# Fitting a nanobody to a DUF35 domain: a walk through the interface

The target is a DUF35 domain-containing protein from Thermoprotei, and the binder is a nanobody, a single antibody domain of 120 residues. Both the structures and the outcomes below are computed, not measured: they are what a structure prediction model expects, and real binding may differ. Numbering runs sequentially along each chain, so the nanobody numbers may not match standard antibody schemes.

Target sequence: MVRVQVCRRCGRINLPFKYRCKCGSREFDYIEMNIEGTLVATTKIFITPKGYPSPLLVGLVDAGNLKLLVRLEEEAPVGNVIEVVQADGGVLVGRPKKLVTDGS

Starting nanobody: EVQLVESGGGLVQPGGSLRLSCTTSTSLSNVNIIGWYRQAPGKQRELVASISIADYPRYADSMKGRFTISRDNARNTVFLEMNNLTTEDTAVYYCNAIARSPRRGPGLYWGQGTQVTVSS

Structure prediction before any mutation:
Amino acid sequence: MVRVQVCRRCGRINLPFKYRCKCGSREFDYIEMNIEGTLVATTKIFITPKGYPSPLLVGLVDAGNLKLLVRLEEEAPVGNVIEVVQADGGVLVGRPKKLVTDGS
Amino acid sequence: EVQLVESGGGLVQPGGSLRLSCTTSTSLSNVNIIGWYRQAPGKQRELVASISIADYPRYADSMKGRFTISRDNARNTVFLEMNNLTTEDTAVYYCNAIARSPRRGPGLYWGQGTQVTVSS
Repeated sequence: MVRVQVCRRCGRINLPFKYRCKCGSREFDYIEMNIEGTLVATTKIFITPKGYPSPLLVGLVDAGNLKLLVRLEEEAPVGNVIEVVQADGGVLVGRPKKLVTDGS
Repeated sequence: EVQLVESGGGLVQPGGSLRLSCTTSTSLSNVNIIGWYRQAPGKQRELVASISIADYPRYADSMKGRFTISRDNARNTVFLEMNNLTTEDTAVYYCNAIARSPRRGPGLYWGQGTQVTVSS
């Protein structure tokens, strides 16, 4: 589950939350929802801030109306389906999903 | 569990027009935002247009006024009118929504996609 801010006027999804949407509205809904998306970019960061592992796996996940920068729990190829969750402190974590292999 | 069903795709000549429809299994009053993405072979999926619960449309800059998104709340349907089509518009078009489901709460939903092919 990820808590996101949705603008009531234009529908932009904001994460992190904004005081005022790009469209000028200050009216928002706050929704916890399940997010899955496609990994569109990935990188490794070897020099990391204190408290982060090295290497830090980072991915950009495209979930349609929402593009999220996430810490990947494990390496995954571009194109893989990623489940996004929100860890303590609001950190976004991506979990690669395994493909169904039955051929259906 | 909100279902999104696209229709209206097909083959069209350059300069032609198509209207895509996306019908939702829930009232559009339960849909915070709904719109269209497209993915051409070898390209990333990109926003085409979206429309919010407040009837506020948004368009990707590349559409340059050729596309119009609208909603019909009575039919639970969102339309994408595409005019002056070129071969660069060839792609699978996907409906995408953030909606509240009575059984599962809020979620992000995708349709199956509809093929649009612009070819002479």

The site on the target poses a mixed chemical problem. Its strands offer greasy side chains (V6, I13, I31, M33) beside charged ones (R12, D29, E32). Its loops add R9, the cysteines C10 and C23, N34, and a stretch of very small residues, A63 and G64, followed by N65. A binder must cover the greasy parts, satisfy the polar groups and exposed backbone, and avoid setting like charges against each other.

In the starting design, CDR1 of the binder placed N32 in a hydrogen bond to target D29 and I33 against target G11. In CDR2, S52 and Y56 met R9 and C10, while R58 lay against R12, one positive charge near another. In CDR3, R100 formed a salt bridge with D29, I98 packed on I13, and P106 packed on I31. This design was the first current lead.

## Y56F

The first candidate carried Y56F in CDR2, and its predicted affinity fell. In the lead, Y56 packed on target R9 and C10. The substitution removed only the ring's hydroxyl, yet the model could not settle on how the candidate sat, so no contacts can be read for F56. The contacts do not explain the fall. The starting design remained the current lead.

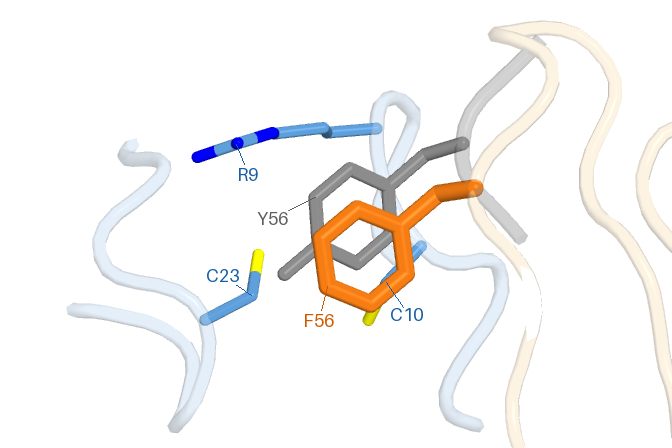
Close-up of Y56F, with the old side chain in gray, the new one in orange, and target residues R9, C10 and C23 in blue. Each close-up shows one of several predicted models, with close polar atoms joined by dashes; a bond that most other predictions lack is treated as absent in the text.

## P106L

Next came P106L, in CDR3, and again predicted affinity fell. P106 had packed on target I31. Leucine is also greasy, so loss of hydrophobic character is not an obvious cause. The placement of this candidate was too uncertain to show what L106 touched, and the reason stays open. The lead did not change.

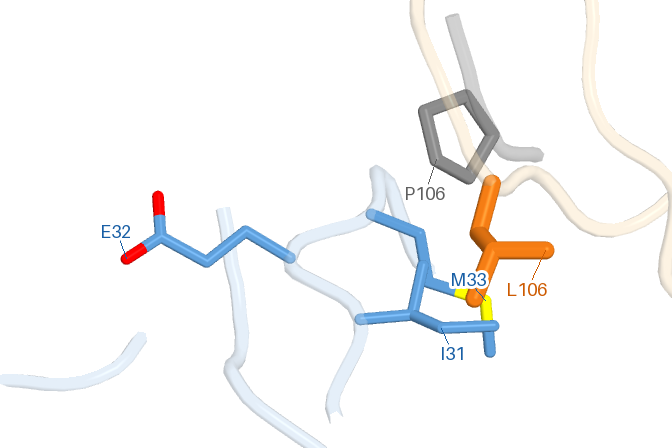
Close-up of P106L, with the variant laid onto the earlier design's pose and target residues I31, E32 and M33 drawn.

## V31I + N32Q + P106Y

This candidate combined two CDR1 substitutions, V31I and N32Q, with P106Y in CDR3. Predicted affinity rose, and it became the current lead. Binder residue 31 had no steady target contact before or after. At position 32, the hydrogen bond to D29 gave way to packing on V6. Y106 kept the packing on I31, extended it to M33, and added hydrogen bonds from its backbone to N34; the backbone of R104 also bonded to N34. Tyrosine's larger aromatic ring probably helped cover the greasy strand residues, but the three changes arrived together, so none can claim the gain alone.

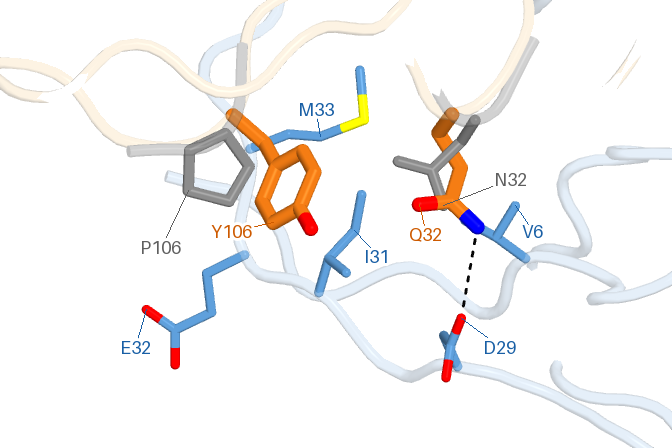
Close-up of P106Y and N32Q, with target residues V6, D29, I31, E32 and M33 drawn.

## R58E

R58E reversed a charge in CDR2, and predicted affinity fell. R58 had packed on C10 and R12, with its positive charge close to that of R12. E58 formed a salt bridge with R12 instead, seemingly the better match. However, the packing on C10 went, and elsewhere the binder's L108 lost A63 and W110 lost G64. The new salt bridge probably did not repay those losses. The lead kept R58.

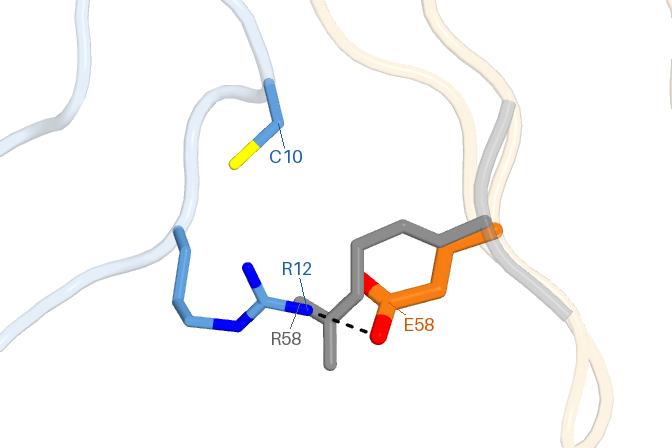
Close-up of R58E, with target residues C10 and R12 drawn.

## Y56F again

Y56F was now made on the improved lead, and predicted affinity held about level. F56 packed on R9 and C10 just as Y56 had. In this setting the hydroxyl appeared to add little, which fits its lack of any listed hydrogen bond. Without a gain, the substitution was not carried forward.

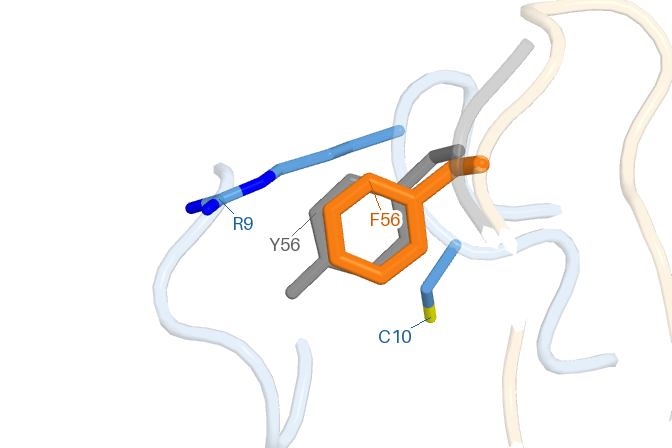
Close-up of Y56F in the later background, with target residues R9 and C10 drawn.

## Y106L

Y106L left predicted affinity about where it was. The route there was different, though: the candidate took up another pose. Y106 had packed on I31 and M33 and bonded to N34 through its backbone, whereas L106 formed backbone-to-backbone hydrogen bonds with A63 and N65. The new bonds may have offset the lost ones, but with the whole pose altered this is no clean comparison of the two side chains. Y106 stayed in the lead.

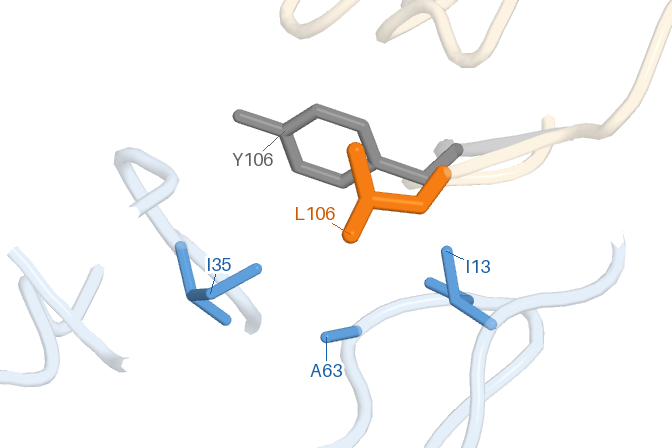
Close-up of Y106L, with the old binder laid onto the new pose and target residues I13, I35 and A63 drawn.

## Y106K

With Y106K, predicted affinity fell sharply. The tyrosine had covered I31 and M33; for K106 the model gave no dependable placement, so its contacts are unknown. A likely reason is that a charged lysine is a poor substitute for an aromatic ring against greasy side chains. The lead was unchanged.

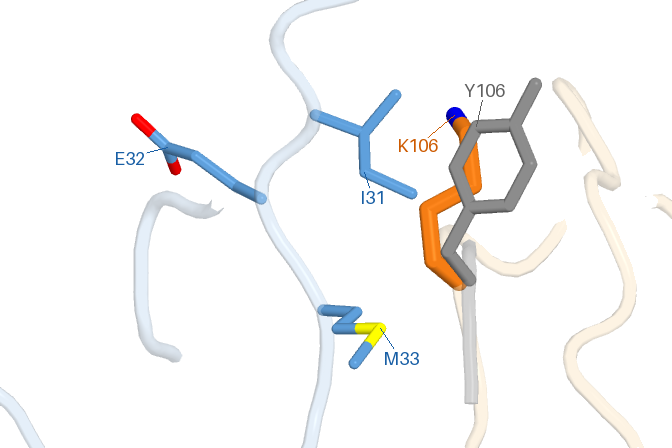
Close-up of Y106K, with target residues I31, E32 and M33 drawn.

## Y56L

Y56L replaced the CDR2 aromatic with a branched aliphatic chain, and predicted affinity fell. The pose changed, and L56 had no steady contact with the target, where Y56 had packed on R9 and C10. Since phenylalanine had kept both contacts in this same background, the flat ring may be what mattered here. The lead retained Y56.

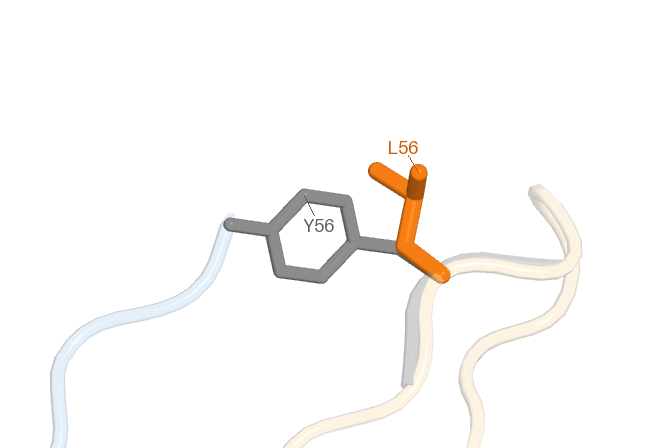
Close-up of Y56L, with the old binder laid onto the new pose and no target residue close enough to be drawn.

## S52I + R58F + Y106T

This candidate changed three positions at once: S52I and R58F in CDR2, and Y106T in CDR3. Predicted affinity fell sharply. In the lead, the side chain of S52 bonded to the backbone of R9, R58 packed on C10 and R12, and Y106 covered I31 and M33. None of the replacements could be placed reliably. Swapping serine for isoleucine removes a hydrogen-bonding group, and threonine is much smaller than tyrosine, so either could have hurt, but the trial cannot separate them or judge F58. The lead stood.

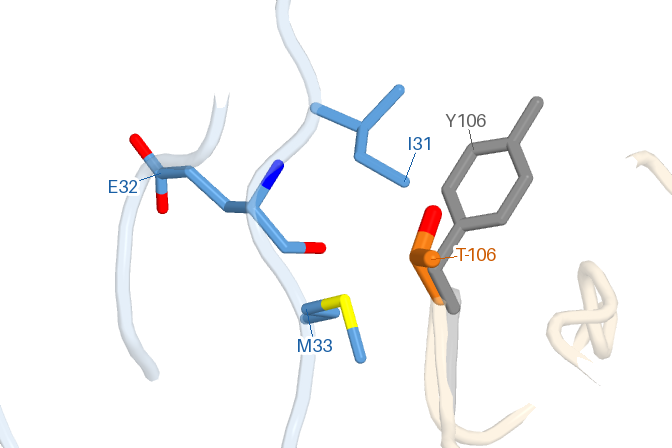
Close-up of Y106T, with the variant laid onto the earlier design's pose and target residues I31, E32 and M33 drawn.

## R58T

R58T kept predicted affinity about level. Threonine was too short to replace arginine's packing, leaving only a slight contact with C10, and the binder's Y37 lost its packing on G64. It also removed the positive charge facing R12. Relief from that repulsion may have balanced the lost contact. R58 remained in the lead.

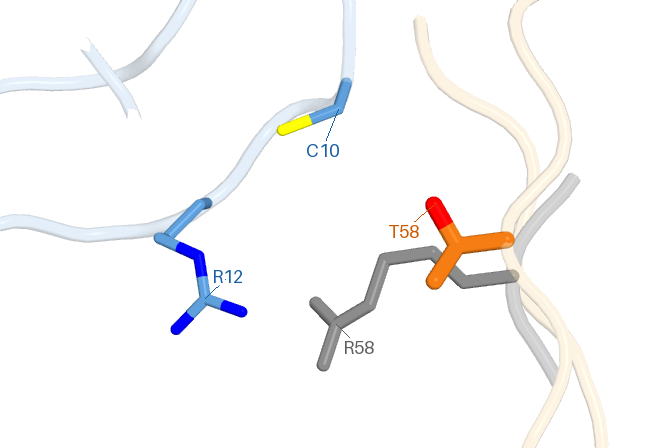
Close-up of R58T, with target residues C10 and R12 drawn.

## I33N

In CDR1, I33N raised predicted affinity, and this candidate became the current lead. The local contact hardly changed: N33 packed on G11, as I33 had. The differences lay elsewhere. I98 gained packing on V6, and W110 gained packing on N65 and a side-chain hydrogen bond to the backbone of A63, while Y37 lost G64 and L108 lost A63. The gain may therefore reflect a better overall fit more than a better contact at position 33 itself.

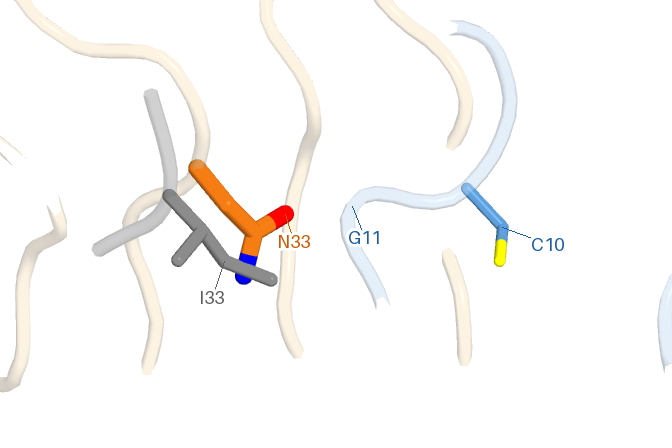
Close-up of I33N, with target residues C10 and G11 drawn.

## R58E again

R58E was repeated on the new lead, and predicted affinity fell sharply. Here the side chain of R58 had also bonded to the backbone of C10, besides packing on C10 and R12. E58 again made a salt bridge with R12 but lost the contacts with C10. Y56 gained packing on C23, yet N96 lost its hydrogen bond to N65, I98 lost V6, and W110 lost its bond to A63. As before, pairing charges with R12 probably did not make up for the contacts given up. The lead kept R58.

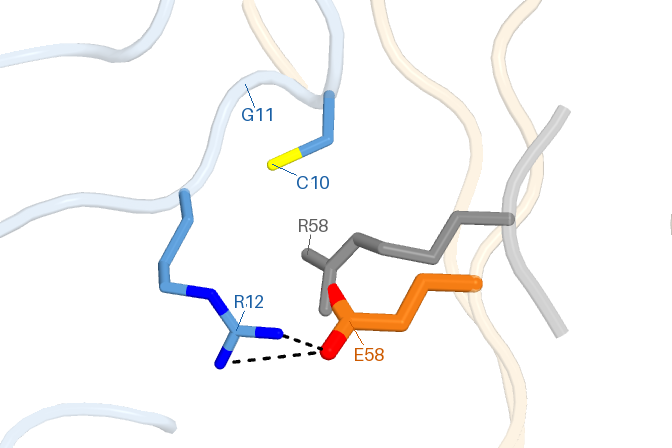
Close-up of R58E in the later background, with target residues C10, G11 and R12 drawn.

## R58W

R58W put a large aromatic side chain at the same position. Predicted affinity rose, and the candidate became the current lead. W58 packed on R9, C10 and C23, a broader contact than R58 had made, and no longer set a positive charge near R12. Nearby, L47 gained packing on C10 and R12, and the side chain of S50 bonded to the backbone of C10. In exchange, S52 lost its bond to R9 and Y56 its packing there. Tryptophan's broad, uncharged surface is the likely advantage.

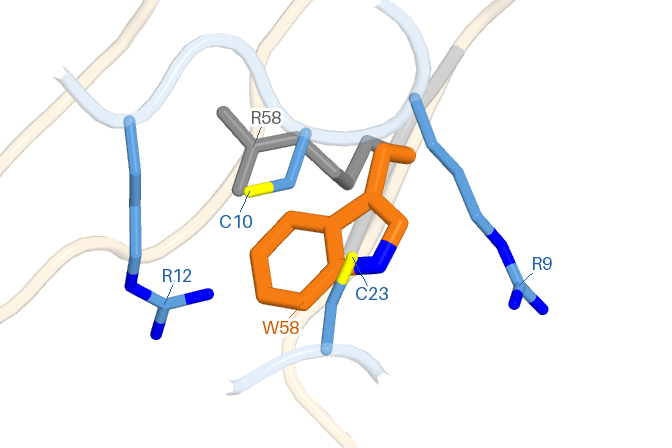
Close-up of R58W, with the old binder laid onto the new pose and target residues R9, C10, R12 and C23 drawn.

## Y56F beside W58

With W58 in place, Y56F left predicted affinity about the same. Neither Y56 nor F56 had a steady target contact in this background, so losing the hydroxyl would be expected to matter little. Y56 was kept.

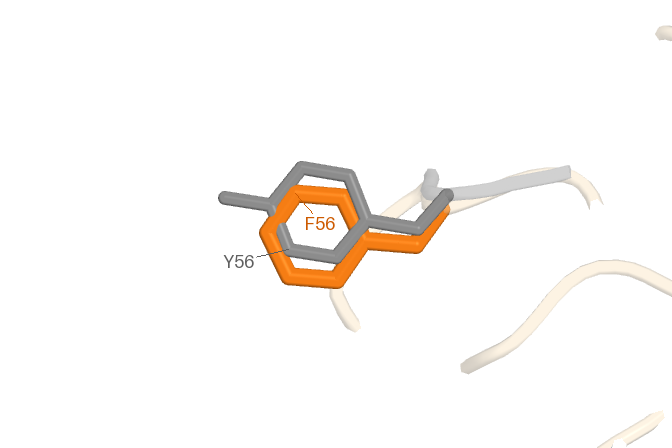
Close-up of Y56F in the W58 background, with no target residue close enough to be drawn.

## S50R

S50R, in CDR2, lowered predicted affinity. The small S50 had bonded to the backbone of C10. R50 packed on C10 and G11 instead, and L47 lost its packing on C10. The much larger arginine may have crowded a spot that suited a small polar residue. S50 stayed in the lead.

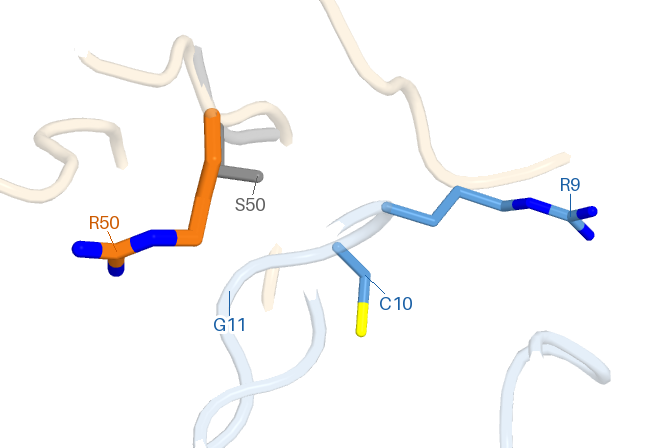
Close-up of S50R, with target residues R9, C10 and G11 drawn.

## R104E + Y106F + L108V

This candidate changed CDR3 at three places, R104E, Y106F and L108V, and predicted affinity fell sharply. Much of the interface looked intact: E104 kept its backbone bond to N34, F106 still packed on I31 and M33, and V108 still packed on I13 and M33. One of residue 106's backbone bonds to N34 was lost, as was W110's bond to the backbone of A63. These losses seem small beside the size of the fall, and the contacts do not show which substitution was responsible. The lead was unchanged.

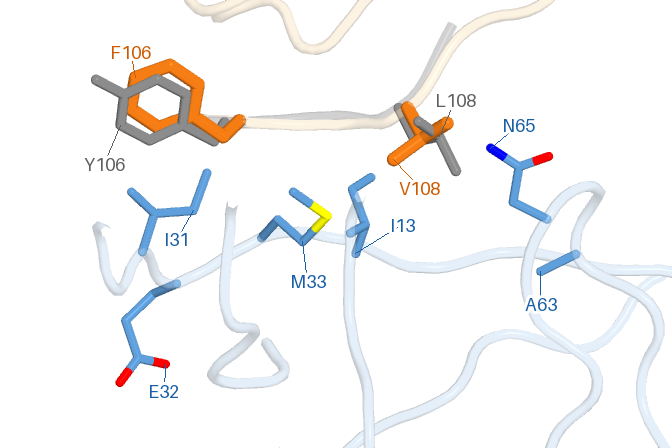
Close-up of Y106F and L108V, with target residues I13, I31, E32, M33, A63 and N65 drawn.

## Y56F + W58E + L108I

The last candidate joined Y56F and W58E in CDR2 with L108I in CDR3. Predicted affinity fell sharply. E58 formed a salt bridge with R12 but gave up W58's packing on R9, C10 and C23. I108 kept M33 and lost I13; L47 lost C10 and R12, and Y37 lost its bond to N65. There were gains too: F56 packed on R9 and C10, Q32 packed on V6, and the side chains of N33 and S52 bonded to the backbones of C10 and R9. Losing the tryptophan's broad contact is a plausible cause, though the shared changes prevent a firm assignment.

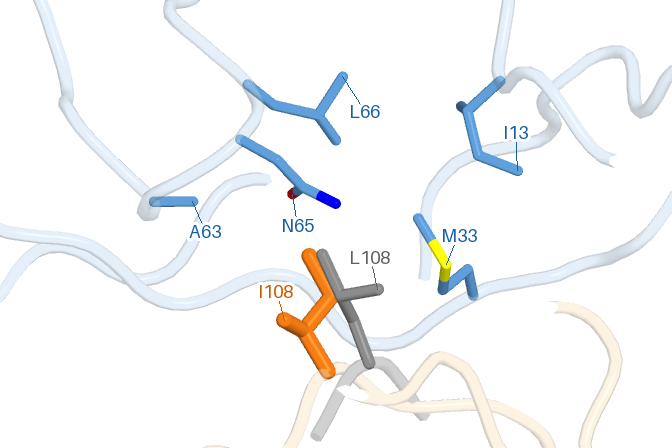
Close-up of L108I, with target residues I13, M33, A63, N65 and L66 drawn.

## The final design

The best design was the R58W candidate, which combined V31I, N32Q, I33N, R58W and P106Y. Its predicted affinity was far above that of the starting design, although the model was only moderately confident in the interface.

Final nanobody: EVQLVESGGGLVQPGGSLRLSCTTSTSLSNIQNIGWYRQAPGKQRELVASISIADYPWYADSMKGRFTISRDNARNTVFLEMNNLTTEDTAVYYCNAIARSPRRGYGLYWGQGTQVTVSS

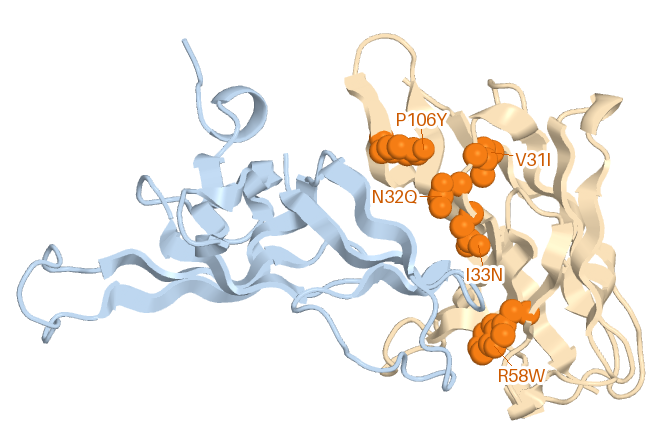
The whole final complex, with the target in pale blue, the binder in pale orange, and side chains that differ from the start as orange spheres.

## What this target wants from a binder

The predictions favor a large, uncharged aromatic at binder position 58, where tryptophan can cover R9, C10 and C23. Glutamate is the choice to avoid: it paired with R12 every time, yet predicted affinity fell in both single tests and in one combination. A salt bridge is not enough if it costs the surrounding contacts. Threonine merely matched arginine.

Near C10, position 50 favors a small polar residue such as serine, with arginine predicted to be worse. Position 56 is more tolerant. Phenylalanine matched tyrosine in both later leads, though not in the starting design, while leucine did worse in the one background where it was tried.

In CDR3, position 106 faces the greasy pair I31 and M33. Tyrosine suits it and lysine does not; leucine held level only by adopting another pose. Tyrosine's own share of the early gain is unproven, because it arrived with two other substitutions. Leucine at 108 covers I13 and M33 in the final model, but its replacements were tested only in combinations, so keeping it is a cautious choice.

In CDR1, asparagine at 33 is favored over isoleucine, even though both touch G11. Q32 bonds to D29 in the final model, but its separate value is unknown. Around the edge, Y37 and N96 bond to N65, and W110 bonds to the backbone of A63. These contacts were never tested directly, but they are sensible ones to preserve when changing their neighbors.